Biochemist: How does a binder cover a patch of aromatic and aliphatic side chains while satisfying the amide-rich loops around it? That is the problem posed by this site on the Holliday junction resolvase RecU from Eubacteriales.

The target sequence is: MKNNKIIGNEFEKEFALYLQERGMFVYNLPNKYTGQPFDIIAVKNNVFYAFECKHCNNNYFRLNRVEDNQIQVLRKLNKASTSNYYFVFKFDDCIRFCHVDYIENCIKISRKNIKKEELKEIEVLLNEIKALEMIL

The starting minibinder is: DSKKEEFARLWREIQKIADDEDWVDIVIELPKRLRKLASSGPSSEDDEENFLKAFQEVLKKFKKKKKKKKKK

This is the structural model for those sequences.
């Protein structure tokens, strides 16, 4: 029997392996004593990435799944600088992503959900990372 | 292996002391430190070692910062 907690943990492992297979050094964060805002950190060519992983049973993500402490972090990150901090979403047969600024902006205007069609497929991000390798 | 275990240990220390402001600093400061180490010459040869060094420096900074706040 599978429940949402087990399915969510499986996605984190799946995505971490996906990144590792593409040459990134990946650390799955083991404990959540506090409301840390990401599940996975990864490094490639000395570029740091952070990912928050969300499994979605439907073709949308409910924004109330973002914890209050994460909202405060997202708000400050939206103001601060370009960062490689992303939300990644597992839908039935695809992985999609957005930058944390998009999440914060949606929350700021009191949206309740984000539809799958609004999000880019994860391959767009991975191709950008690969293109960065070719320049560096 | 031993570098991943050291990272996990250091990460648990941060989890125990970090507040929301610290997480912002981690996400902002860690990439800056990593880039600095990468640009300092040939002594930094792989991503994992550079990342661990950057992380250790960030952790030291946060622990020092937290001690100053508690003394007041």

Structural biologist: The structures and binding effects are computed, not measured, and may be mistaken. Each variant makes substitutions in the best binder so far, the template, and is compared with it.

Biochemist: Is the predicted effect of E21M, L34R and R35F on affinity positive, negative, or null?

Structural biologist: Negative. Binder E21 forms a salt bridge with target K76, L34 rests on target V43, N46, V47 and F48, and R35 only grazes N46. The variant cannot be placed reliably, but losing the bridge and putting charge on a greasy patch could both hurt.

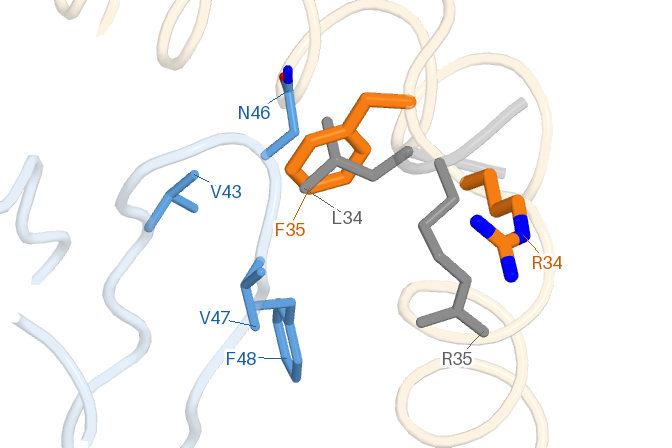
L34R and R35F are shown near target V43, N46, V47 and F48, with old side chains gray, new ones orange and target residues blue. The close-ups each come from a single predicted structure, whose polar contacts are dashed; the text follows the consensus of the predictions, so the two can differ.

Biochemist: True or false: D20P, V24A and F55M are expected to favor binding.

Structural biologist: True. Binder A24 keeps valine's contacts with target V73 and K76 and adds L77, while binder D25 gains a salt bridge to K76. The smaller side chain may let the helix settle closer. P20 only brushes the target and M55 makes no lasting contact, but credit cannot be separated. All three enter the template.

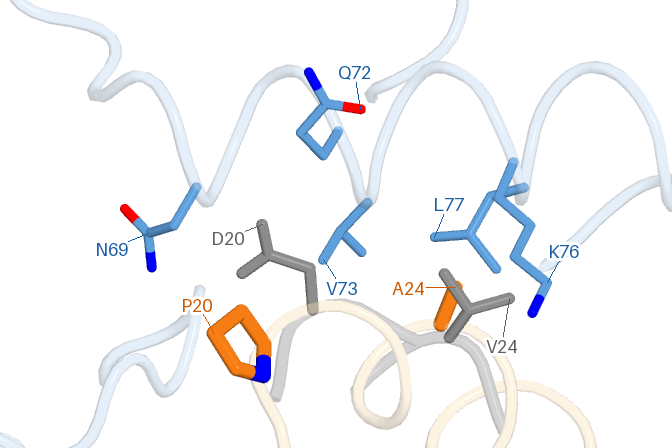
V24A and D20P are shown near target N69, V73, K76 and L77.

Biochemist: Describe how the F7M, F51H variant binds compared with the template.

Structural biologist: It is predicted to bind more weakly. Binder residue 7 trades target Y27, L29 and I41 for F25. Binder H51 hydrogen-bonds to Y27 but leaves I41 and F48, and the binder shifts. Poorer hydrophobic coverage is a likely cause.

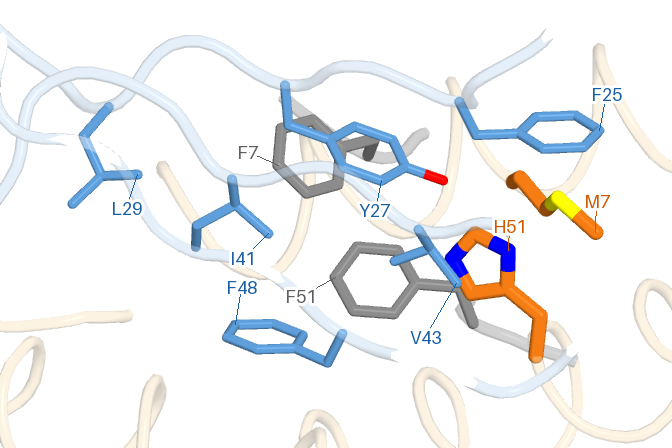
F51H and F7M are shown near target F25, Y27, I41 and F48.

Biochemist: Do A38W and N50Y have a positive, negative, or null effect on modelled affinity?

Structural biologist: Negative. Binder W38 reaches only target N46, as alanine does, and Y50 forfeits asparagine's hydrogen bond to it. Binder L34 also loses target F48. The extra bulk apparently buys nothing.

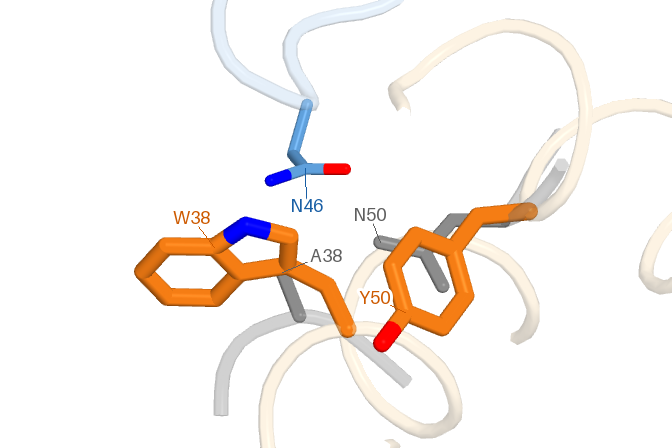
A38W and N50Y are shown near target N46.

Biochemist: True or false: Q15N, D47N and E48H are predicted to favor binding.

Structural biologist: False; they are predicted to disfavor it. Binder N15 keeps a hydrogen bond to target Q36 but loses the one to P30's backbone. Binder N47 still engages target N45 and N46, without the N45 backbone bond, and binder H48 stays on target F25. Lost bonds or lost negative charge could contribute.

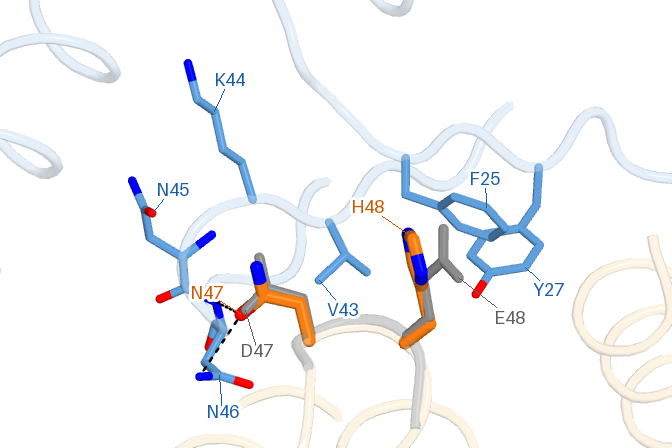
D47N and E48H are shown near target F25, K44, N45 and N46.

Biochemist: How does the Q15N, I28A, E48I variant bind?

Structural biologist: About as the template does, by prediction, so it is not adopted. Binder N15 behaves as before. Shortening residue 28 gives up packing against target L77 and A80, while binder I48 adds target V43 to F25. The gain may offset the loss.

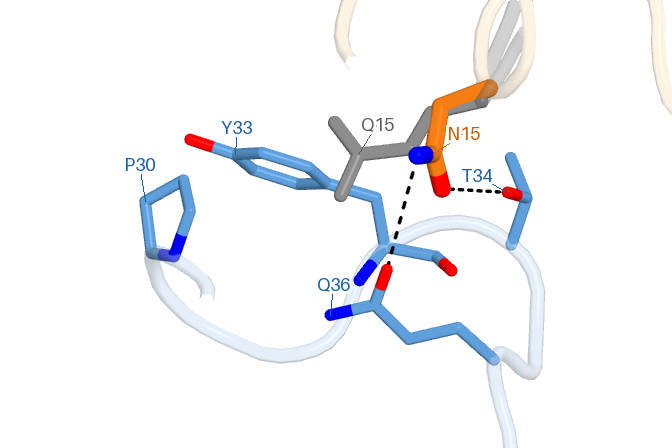
Q15N is shown near target P30, Y33, T34 and Q36.

Biochemist: Is the computed effect of K4L and P31L positive, negative, or null?

Structural biologist: Strongly negative. In the template, K4 hydrogen-bonds to target V26's backbone and P31 lies against target F48. Leucine's side chain cannot make that bond, and replacing proline may reshape the helix, though no dependable complex emerges to confirm either explanation.

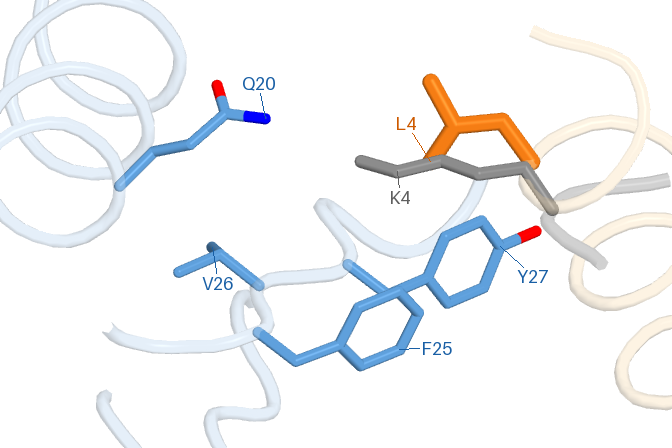
K4L is shown near target Q20, F25, V26 and Y27.

Biochemist: True or false: Q15M and F51I would favor binding in the model.

Structural biologist: False; predicted binding is essentially unaffected, and the template stays. Binder M15 exchanges hydrogen bonds for packing against target Y33. Binder I51 keeps target V43 and F48 and swaps Y27 and I41 for F25, suggesting that an aliphatic side chain can serve here.

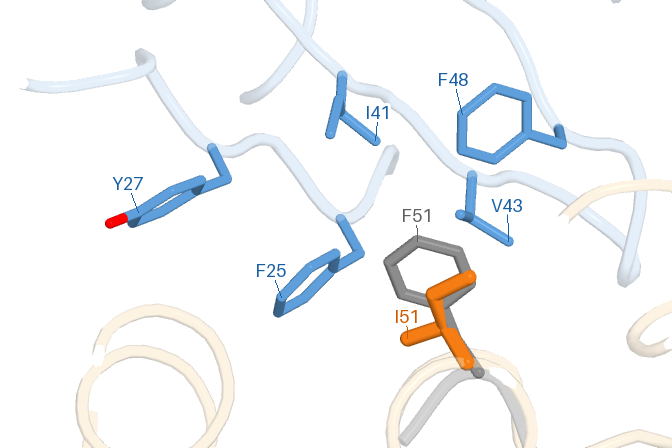
F51I is shown near target F25, Y27, I41, V43 and F48.

Biochemist: Describe how the F7E, D47S, F51I variant binds.

Structural biologist: Far more weakly, the prediction says. Binder E7 leaves target Y27, L29 and I41, S47 loses aspartate's hydrogen bonds to target N45 and N46, and I51 retains only target V43. Since F51I is tolerated alongside Q15M, the other substitutions look more suspect, particularly a carboxylate facing hydrophobic groups.

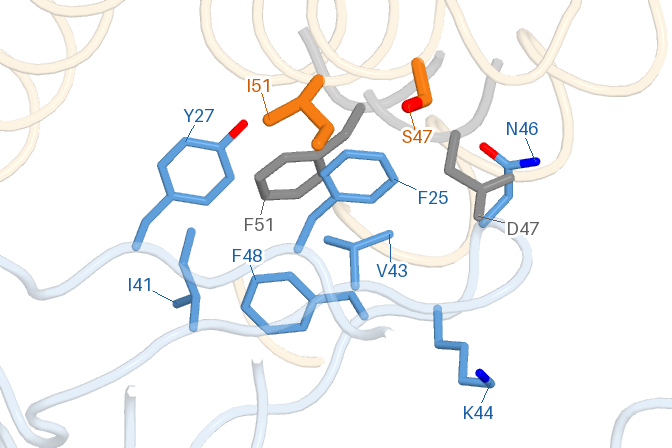
F51I and D47S are shown near target Y27, I41, V43, N46 and F48.

Biochemist: Are A24V and L30E positive, negative, or null for predicted affinity?

Structural biologist: Strongly negative. Template A24 sits against target V73, K76 and L77, and binder L30 against target F48; the variant's placement is uncertain. The starting binder accommodates V24, so charge beside F48 may be the greater burden.

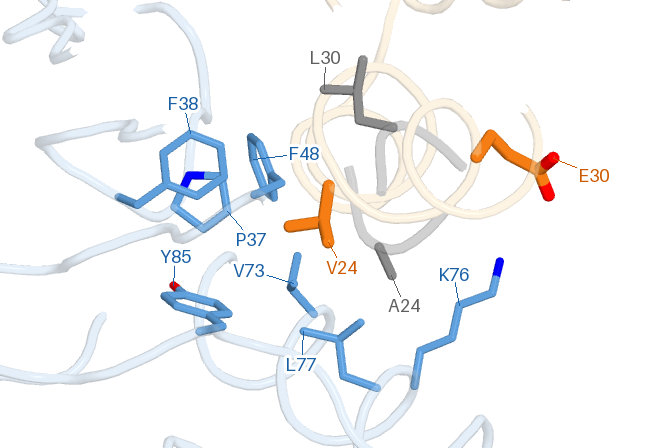
A24V and L30E are overlaid on the template's pose near target F48, V73, K76 and L77.

Biochemist: True or false: Q15G and L37I are expected to favor binding.

Structural biologist: True, and both join the template. Yet binder G15 gives up hydrogen bonds to target P30 and Q36 and merely skims Y33, while binder residue 37 has no persistent target contact in either form. The contacts do not explain this gain.

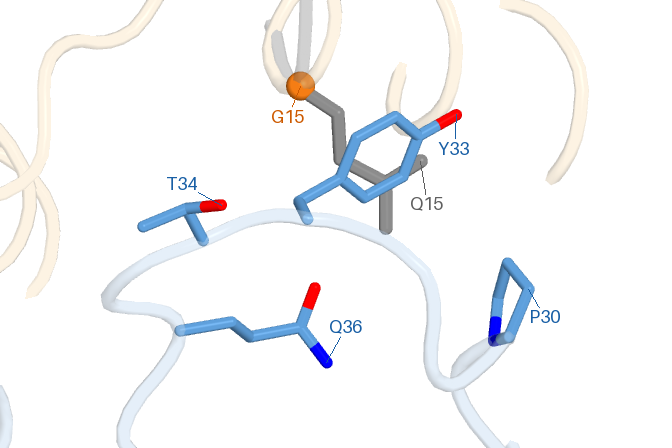
Q15G is shown near target P30, Y33, T34 and Q36.

Biochemist: How does the G15V, A24L, D47Y variant compare?

Structural biologist: It is predicted to bind far more weakly. Binder V15 gains packing against target Y33, but L24 loses target V73, and binder D25 loses its salt bridge. Binder Y47 reaches target G23's backbone while surrendering hydrogen bonds to N45 and N46. The larger side chains may displace useful polar contacts.

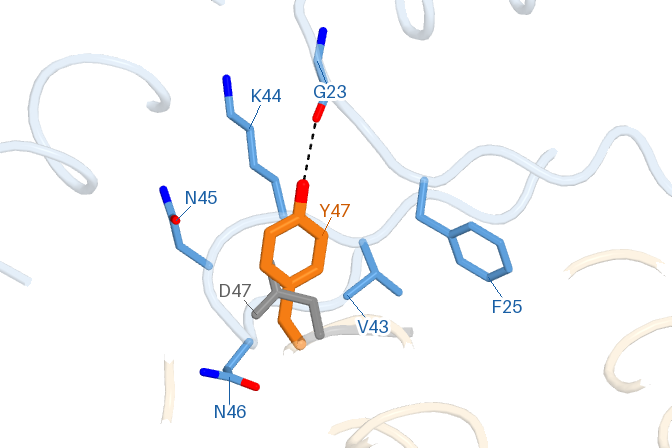
D47Y is shown near target G23, V43, K44, N45 and N46.

Biochemist: Is the modelled effect of L34F and E48L positive, negative, or null?

Structural biologist: Negative. Binder F34 adds target V43 and F48, but binder L30 loses F48. Binder residue 48 moves from target F25 to Y27, and K4's bond to target V26 disappears. Richer local packing may come at the expense of fit elsewhere.

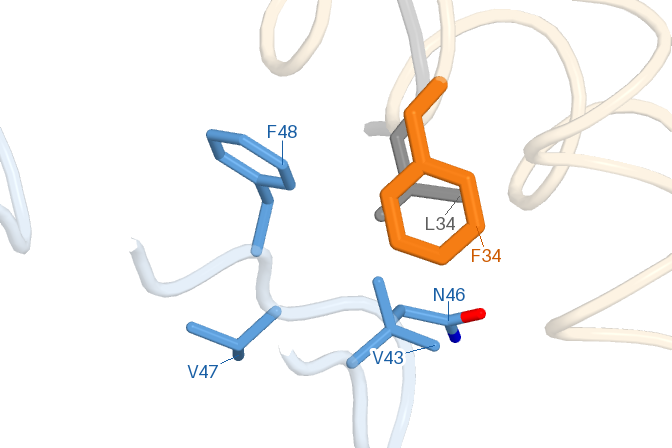
L34F is shown near target V43, N46, V47 and F48.

Biochemist: True or false: W11Y, A24D and F51R are predicted to favor binding.

Structural biologist: False; they are expected to disfavor it greatly. Template W11 covers target L29, F38 and I41 and hydrogen-bonds to Q36, while binder A24 and F51 occupy largely nonpolar surfaces. No trustworthy arrangement emerges, but a smaller ring and newly buried charges are plausible causes.

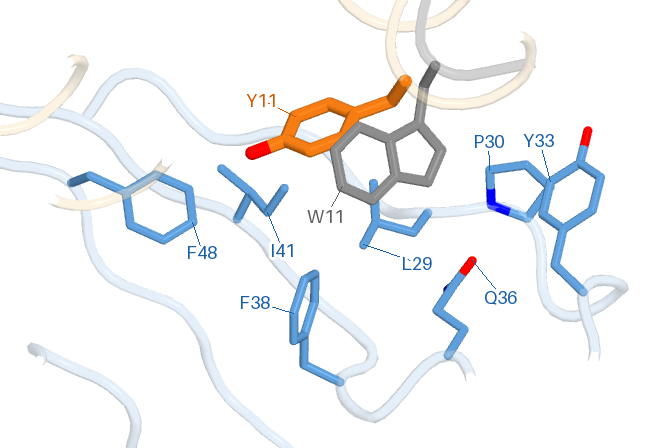
W11Y is overlaid on the template's pose near target L29, Q36, F38 and I41.

Biochemist: Describe how the K16Y, A38F variant binds.

Structural biologist: More weakly, in the model. Binder residue 16 loses its faint contact with target Y33, and phenylalanine at binder position 38 still reaches only target N46. K4's bond to target V26 goes too. As with A38W, a ring finds no new partner, though neither substitution is tested alone.

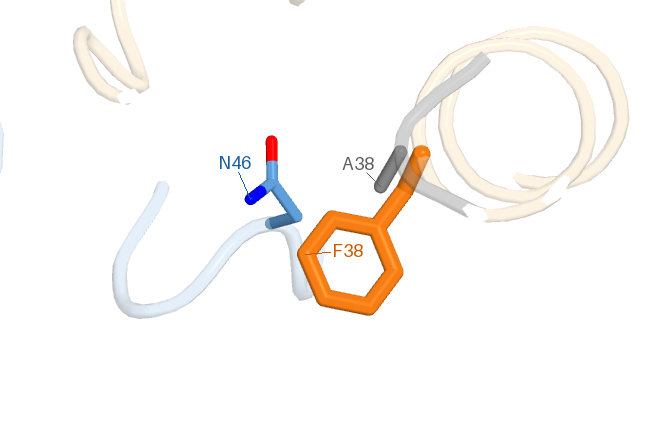
A38F is shown near target N46.

Biochemist: Do K4N, W23I and S44T have a positive, negative, or null predicted effect?

Structural biologist: Negative. Binder W23 spans target G35, Q36 and P37 and hydrogen-bonds to T34's backbone; isoleucine, smaller and lacking the indole NH, keeps only P37. Binder N4 loses the bond to target V26, while binder residue 44 remains peripheral. Either loss could matter.

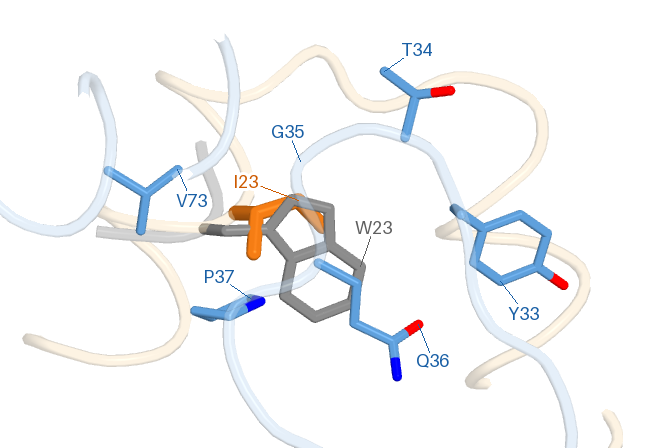
W23I is shown near target T34, G35, Q36 and P37.

Biochemist: True or false: F7L and A8D are expected to favor binding.

Structural biologist: True, by a large margin, and both enter the template. Binder L7 releases target L29 and I41 but stays on Y27. The backbones of L7 and D8, and D8's carboxylate, now hydrogen-bond to Y27. D8 also meets target P30, where alanine makes no lasting contact, and binder R12 bonds to target N31. This polar network may explain the pair's gain.

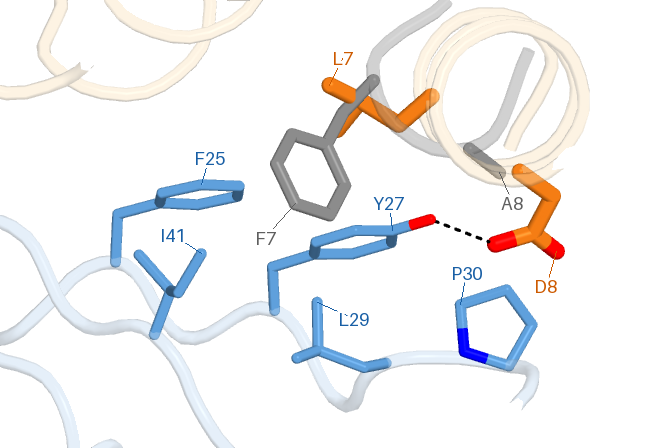
F7L and A8D are shown near target Y27, L29, P30 and I41.

Biochemist: How does the L30E, P31S variant bind?

Structural biologist: More weakly than the template, by prediction. Both new residues still touch target F48, but binder V27 loses its backbone hydrogen bond to target Y85. Despite added packing elsewhere, polar side chains probably suit that aromatic surface less well.

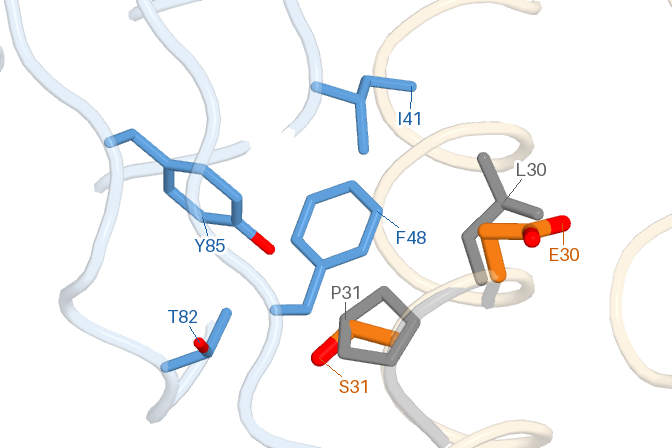
P31S and L30E are shown near target I41, F48, T82 and Y85.

Biochemist: Which design is best overall?

Structural biologist: The one carrying F7L, A8D, Q15G, D20P, V24A, L37I and F55M. It is predicted to bind far better than the start, with a confidently modelled interface.

Its sequence is: DSKKEELDRLWREIGKIADPEDWADIVIELPKRLRKIASSGPSSEDDEENFLKAMQEVLKKFKKKKKKKKKK

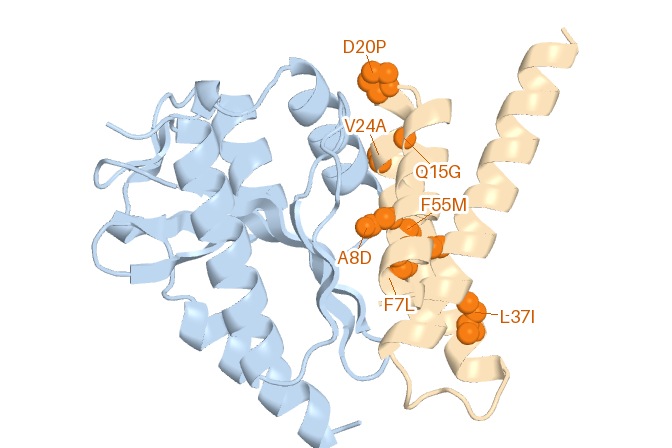
The final complex shows the target in pale blue and the binder in pale orange, with substituted side chains as orange spheres.

Biochemist: What does this target want from a binder?

Structural biologist: The predictions favor a hydrophobic center edged with hydrogen bonds. Binder W11 and W23 supply broad rings and donors for the target loop around Q36. Nonpolar L30, P31, L34 and F51 surround target F48, while small A24, with V27 and I28, meets the target helix bearing V73 and L77. At the edges, the predictions favor binder L7 with D8 beside target Y27, and D47 and N50 beside target N46.

They disfavor variants with charge at binder positions 7, 24, 30, 34 or 51, large rings at 38, or a smaller residue at 23. Because the substitutions come in groups, each single-position preference remains an inference.